The target is a bacterial S-adenosylmethionine decarboxylase.

Target sequence: MNSIQTQLDPKASMNQTAPWGQSVAIDCYRCDIARITDADQIKDFTAQLIELIDMKAFGPCHVVHFGEEPRVEGFSMFQLIETSCISAHFANQTAAAYIDIFSCKAFDAATAADFCQTFFKAEAVNVQALTRR

Starting binder sequence: GEGELSEDDEERAEFLEDLRYFRRLVEQVSEKLRSMLRPAAAHPANERDYEALREVIDDVFDELREKTGNPEEQGYVRKAKNEQFAYLDELYAQ

Here is the predicted structure of the unmutated complex.
């Protein structure tokens, strides 16, 4: 019987009606350079994304700037969420943002990609999603 | 309060009782950190960047270790952390 059991028993979270999780890569092109070069904006973006996809932050948002030359300079971000993680790389010279979301909880990849594009004012976005079993 | 945290402890315990999810999380964290390290290593060695990346690795795995009460999972986290340090060191040895 494969009726409503997925909604009533957490131990049956691996039943046939619910995927185990998602991995989504969101590549944003020609972003607003001011936003991808501001650590506080990146932290704010991450917090809003987590809220949008109904997840819970786990620990601090790590934002690391590296590179001293413009060609290689950019922020990387890493954020644990309770059963998952979000990471991103921001490339200053190309004004690109490469955002990865892995979550054991289902979320709407198109909604997440729309938010990424809007927040970073990207001219184009590429989205690749993989369902985990 | 602490009484309210007992409910949070139950949620955390249920997460940690699913060893497949926790180990999968550690594996995903390790892969994402390795992806972050590869671009840094594609450029001339920079002691400031090395130290910053090392600190992120240290902090992230300490957070993972603090969220499990299971000694075997804590050992797994420690092993994964050491593998990330070795990878970072190898990249910057060039």

Every structure and every effect described here is a computed prediction, and none has been confirmed by experiment.

## Candidate 1: Y21W

Y21W leaves predicted binding essentially level. In the binder's first helix, Y21 rests against target W20 and C104, and tryptophan keeps both partners, although the binder shifts its position. The larger ring appears to be accommodated without benefit, and the starting design remains the parent.

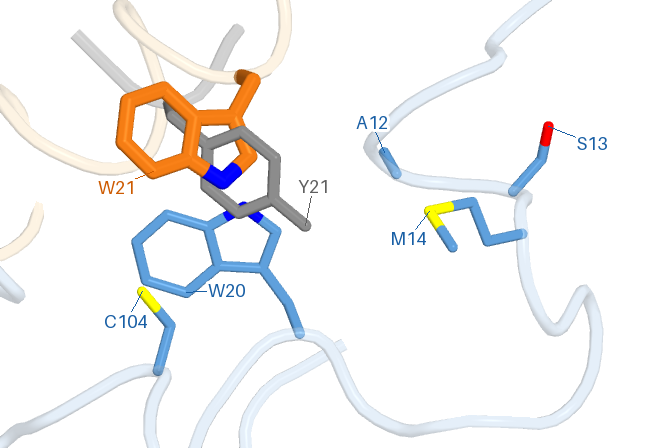
Y21W near target W20 and C104, with the old side chain in gray, the new one in orange and target residues in blue. Each close-up shows one of several predicted models, with close polar atoms joined by dashes; the description keeps to bonds found in a majority of the models.

## Candidate 2: Y21Q

The prediction for Y21Q is unaltered binding. Glutamine still meets target W20 but no longer reaches C104, which suggests that neither the aromatic ring nor the C104 contact contributes much. The parent is retained.

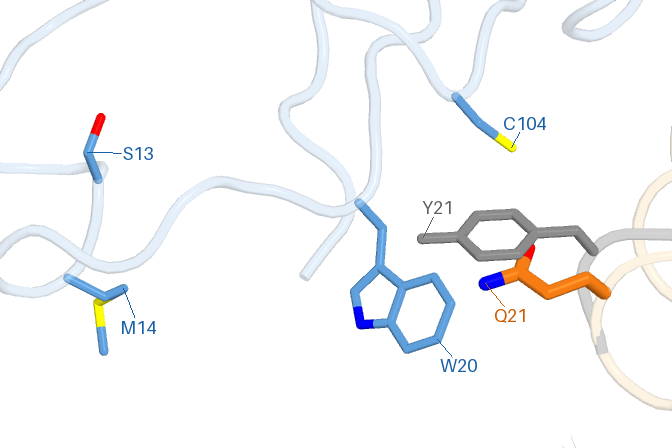
Y21Q beside target W20 and C104.

## Candidate 3: Q28R/M36T/V60F

For Q28R/M36T/V60F, the computed verdict is unfavorable. In the first helix, R28 keeps the contact with target F102 but brings a positive charge close to target R132, while T36 exchanges target S76 for F78. In the second helix, F60 retains target F78 and L80 but loses H62, and the binder moves. Charge repulsion and added bulk are both plausible causes, and these discarded edits cannot be judged separately.

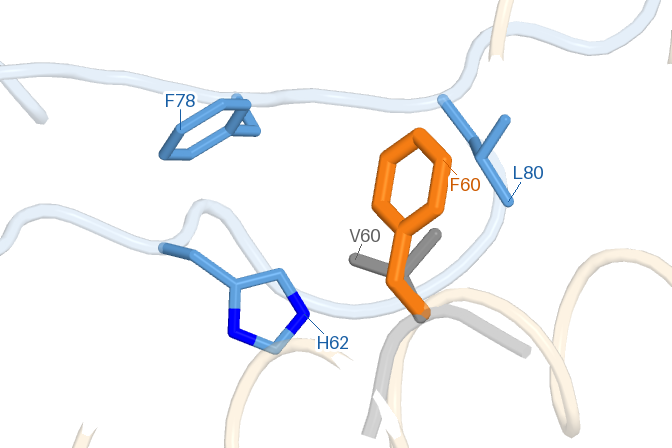
V60F among target H62, F78 and L80.

## Candidate 4: Q28D/L33V/H43S

Q28D/L33V/H43S moves predicted binding upward and becomes the parent. Aspartate 28 keeps glutamine's contact with target F102 and adds a salt bridge to target R132. V33 meets target F78 as leucine did, while S43, in the loop between the helices, only grazes the target V72 on which histidine rested. Binder V29 also gains target L80. The new charge pair is an attractive explanation, but its share of the gain is not isolated.

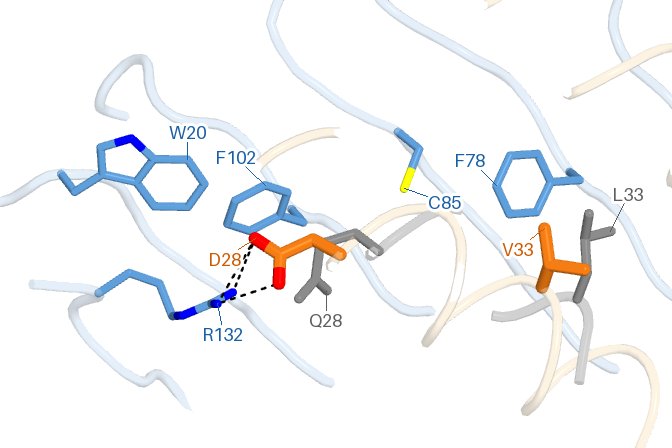
Q28D and L33V with target F78, F102 and R132.

## Candidate 5: Y21T

Modelled binding is unaltered by Y21T, so the parent stays. Like glutamine, threonine holds on to target W20 and gives up C104. With large aromatic and smaller polar side chains faring alike, binder position 21 appears permissive.

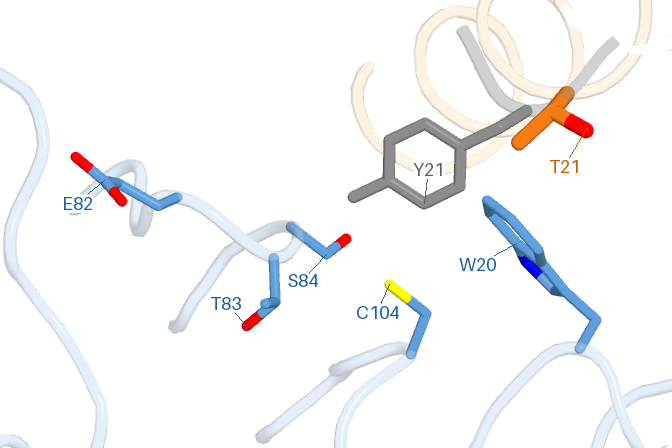
Y21T near target W20 and C104.

## Candidate 6: R20L

The predicted verdict on R20L is neutral, and the edit is not kept. Neither the parent's arginine nor the new leucine makes a stable contact with the target from this first-helix position, which probably explains why removing the charge matters so little.

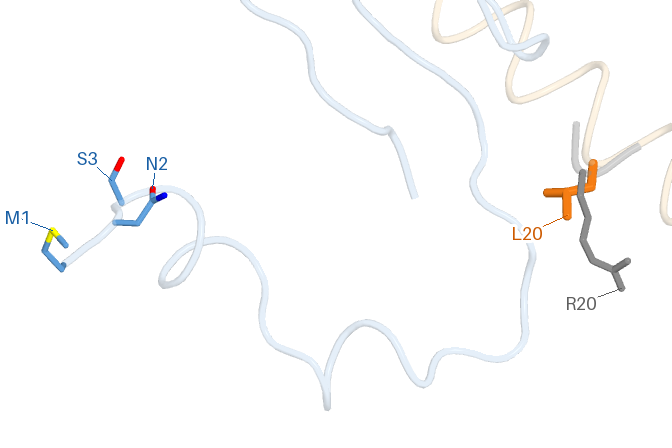
R20L with target M1, N2 and S3.

## Candidate 7: K32W

K32W sends predicted binding downward and is set aside. The parent's K32, in the first helix, lies against target F78 and C85 and forms a salt bridge with D100. Tryptophan gives up that bridge, spreads over target S76, M77, F78, S87 and H89, and hydrogen-bonds to the M77 backbone.

The binder shifts, however, breaking the bridge from its D28 to target R132 and the hydrogen bond from its R24 to the target R133 backbone. The bulky ring seems to win local contacts at the expense of the overall fit.

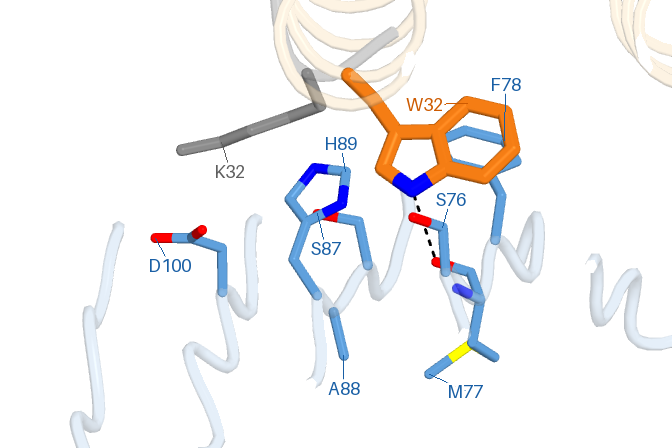
K32W among target M77, F78, H89 and D100.

## Candidate 8: V29R/K32V/M36F

The prediction for V29R/K32V/M36F is severely impaired binding, and the parent stands. No reliable placement of the binder emerges, so the new contacts are unknown. In the parent, V29 sits against target F78, L80 and C85, K32 pairs with target D100, and M36 touches target S76. An arginine in the nonpolar site of V29 would be expected to be costly, although the other edits may contribute.

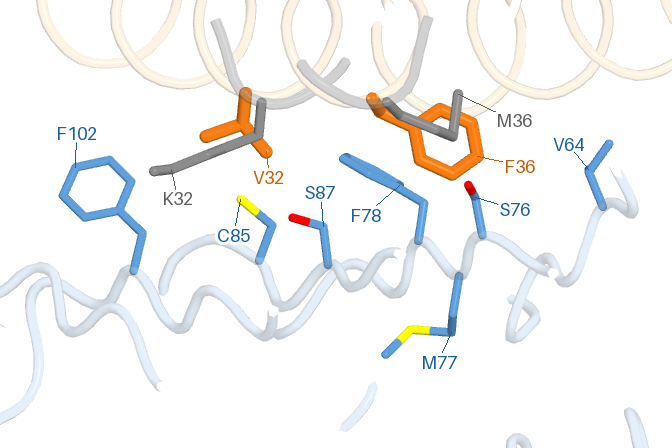
K32V and M36F with target S76, F78 and C85.

## Candidate 9: P39S

For P39S, the computed verdict is neutral. Proline, late in the binder's first helix, touches target F66 and H89, whereas serine keeps only H89. The F66 contact seems dispensable at this position, and the parent is unchanged.

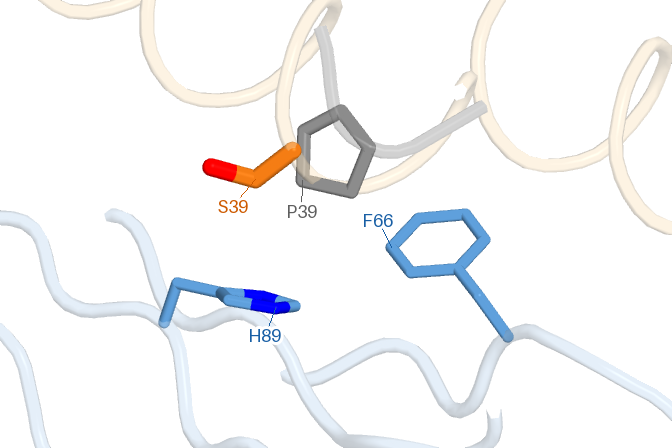
P39S beside target F66 and H89.

## Candidate 10: L25V

L25V lowers predicted binding and is dropped. From the first helix, leucine reaches target S84, but the shorter valine only brushes S84 and F102. Lost reach is a likely cause, and the weaker helix preference of a β-branched residue may add to it.

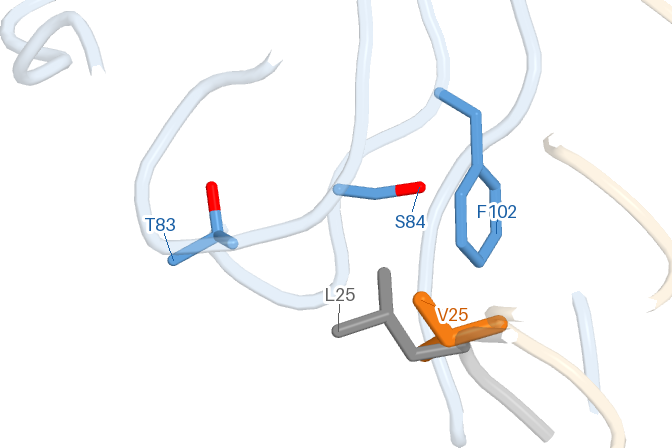
L25V near target S84 and F102.

## Candidate 11: D28Q/N46K/V60W

Modelled binding is greatly impaired by D28Q/N46K/V60W, which is not carried forward. Q28 replaces the salt bridge to target R132 with a hydrogen bond, and loop residue K46 loses asparagine's marginal contact with target E68. W60 keeps target F78 and L80 but loses H62, while the binder shifts and its V33 leaves F78. As in candidate 3, an aromatic residue at position 60 accompanies displacement, hinting at limited room, though neither candidate isolates it.

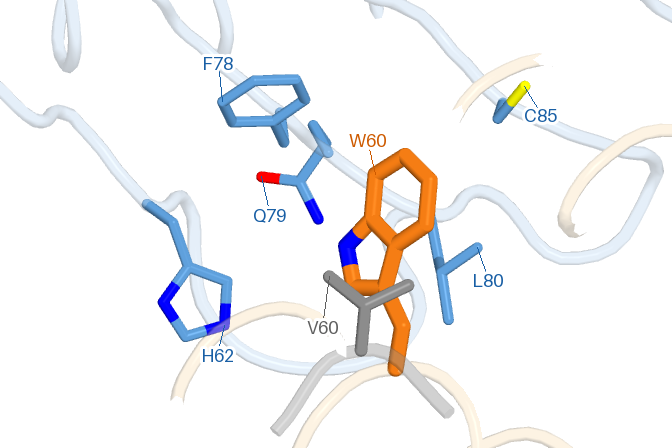
V60W among target H62, F78 and L80.

## Candidate 12: D49A/V56I/L64M

The predicted verdict on D49A/V56I/L64M, all in the second helix, is strongly unfavorable, so the parent is kept. Alanine loses D49's contact with target F66 and its hydrogen bond to the target G67 backbone. I56 adds target F78 to valine's contact with H62, and M64 loses an already faint contact with target L80. The binder moves, separating its D28 from target R132. Loss of an anchor at position 49 could be responsible, but so could crowding at 56.

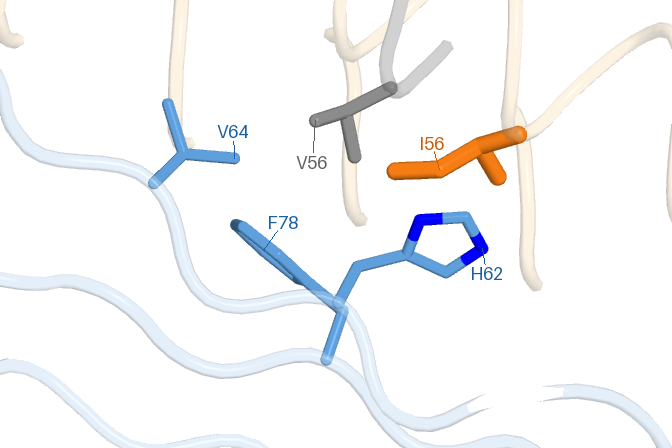
V56I with target H62, V64 and F78.

## Candidate 13: R24E/D28K/L64M

With R24E/D28K/L64M, predicted binding falls and the edits are discarded. In the first helix, E24 still touches target W20 but loses arginine's hydrogen bond to the target R133 backbone. K28 puts a like charge beside target R132 where aspartate formed a salt bridge, and M64 settles against target L80. Together with candidate 3, this suggests that a positive residue suits position 28 poorly, although other edits are present both times.

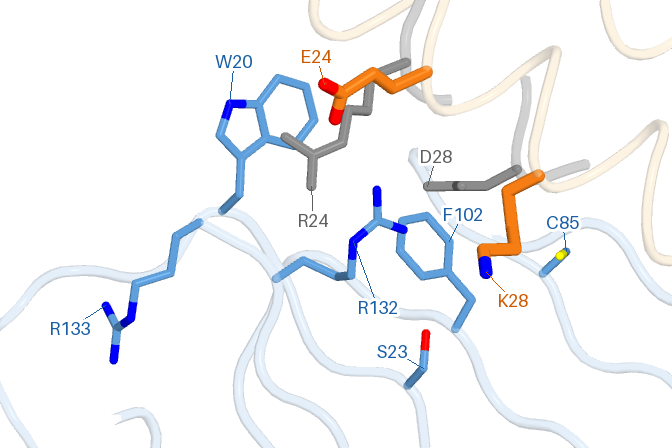
D28K and R24E near target W20, R132 and R133.

## Candidate 14: M36I

The prediction for M36I is little change in binding. Isoleucine preserves methionine's contact with target S76 and adds F78, while binder Y21 and V56 lose target W20 and H62, respectively. Either nonpolar side chain appears adequate, and the parent keeps methionine.

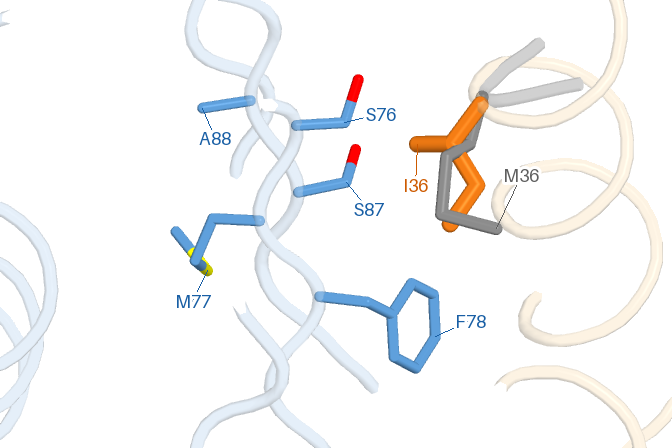
M36I beside target S76 and F78.

## Candidate 15: K32A

For K32A, the computed verdict is favorable, making it the new parent. Alanine gives up the salt bridge to target D100 and the contact with C85, but stays on target F78 and gains F102. Nearby, binder E31 reaches target F102 and binder S35 hydrogen-bonds to D100. Given the outcome with tryptophan, a small side chain probably lets this helix seat better on the target's sheet, outweighing the lost charge pair.

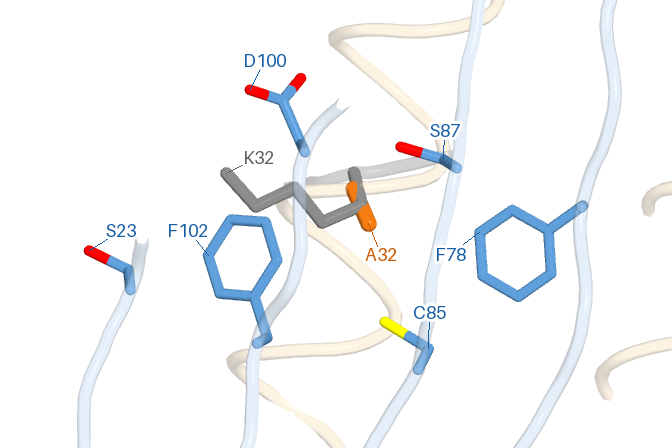
K32A among target F78, D100 and F102.

## Candidate 16: P39V

P39V leaves predicted binding about where it was and is not adopted. Like serine, valine retains target H89 and loses F66, which binder A40 now touches. The hydrogen bond from binder S35 to target D100 also disappears without evident cost. Position 39 again looks tolerant.

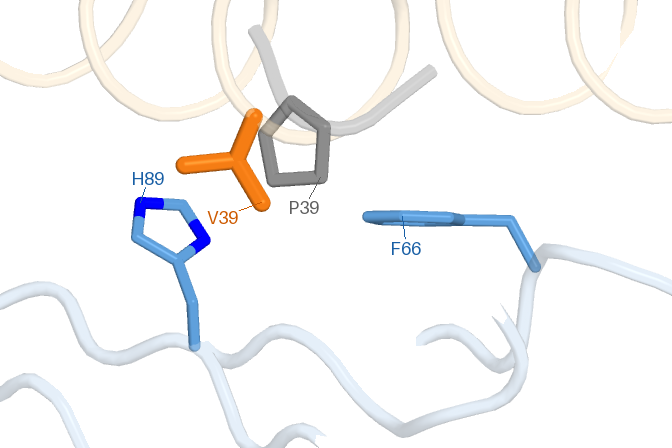
P39V beside target F66 and H89.

## Candidate 17: D49R

Modelled binding is sharply impaired by D49R, so the parent keeps aspartate. Arginine maintains the contact with target F66, turns a like-charge approach to target E68 into a salt bridge, and trades the backbone hydrogen bond at target G67 for one at H65. Elsewhere, binder S35, V56 and E63 lose interactions with target D100, V64 and H62, respectively, while other contacts form.

These contacts do not readily explain so large a drop. One possibility, consistent with candidate 12, is that the short aspartate's bond to target G67 helps position the second helix.

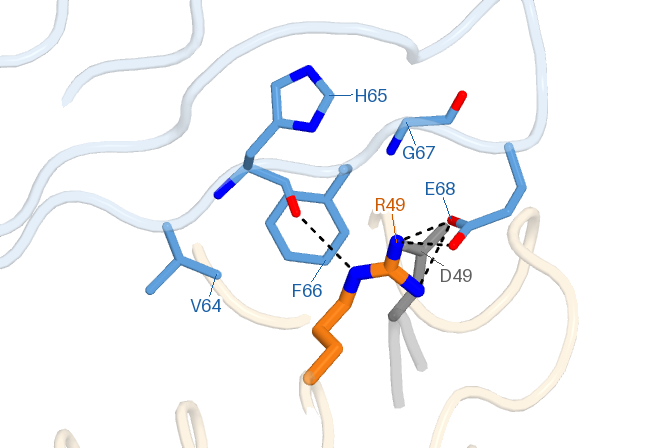
D49R with target H65, F66, G67 and E68.

## Candidate 18: S35R

The predicted verdict on S35R is favorable, and the edit is kept. Serine in the first helix offers target D100 a hydrogen bond, whereas arginine forms a salt bridge with it and also lies against target F102. The charge pairing given up with K32A thus returns about a helical turn away, where a long side chain appears to fit more comfortably.

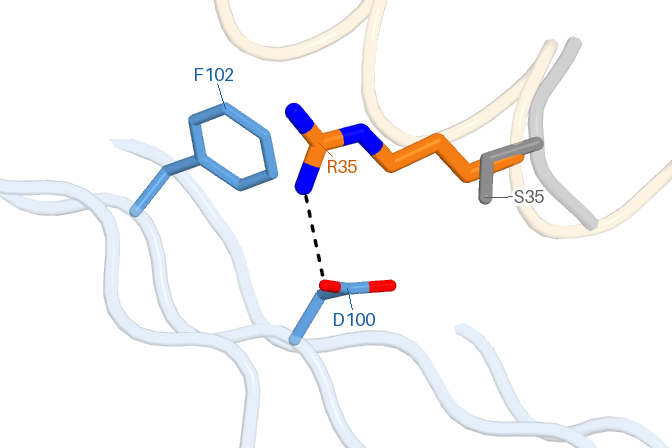
S35R beside target D100 and F102.

## The final design and the target's preferences

The best design is candidate 18, which carries Q28D/K32A/L33V/S35R/H43S. It is predicted to bind far better than the starting design, with a confidently modelled interface.

Final binder sequence: GEGELSEDDEERAEFLEDLRYFRRLVEDVSEAVRRMLRPAAASPANERDYEALREVIDDVFDELREKTGNPEEQGYVRKAKNEQFAYLDELYAQ

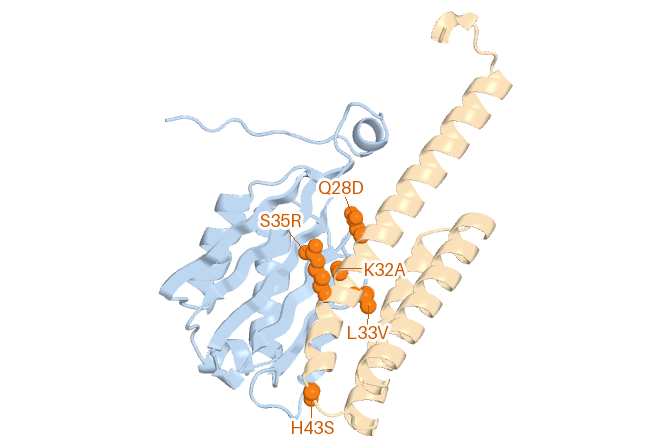
The final complex, with the target in pale blue, the binder in pale orange and side chains that differ from the start as orange spheres.

The predictions favor compact nonpolar residues over the target's sheet around F78, L80, C85 and F102, supplied by binder V29, A32, V33 and V60. Around this core, they favor an acid at binder position 28 facing target R132, arginine at 35 facing target D100, leucine at 25 reaching target S84, and aspartate at 49 bonded to the target G67 backbone. Binder positions 20, 21, 36 and 39 tolerate the single edits tried.

Single edits argue against tryptophan at binder position 32, valine at 25 and arginine at 49. Combined edits warn, less conclusively, against positive charge at 28 or 29 and aromatic bulk at 60. Overall, the predictions favor added contacts and salt bridges only where the two helices can remain well seated on the target.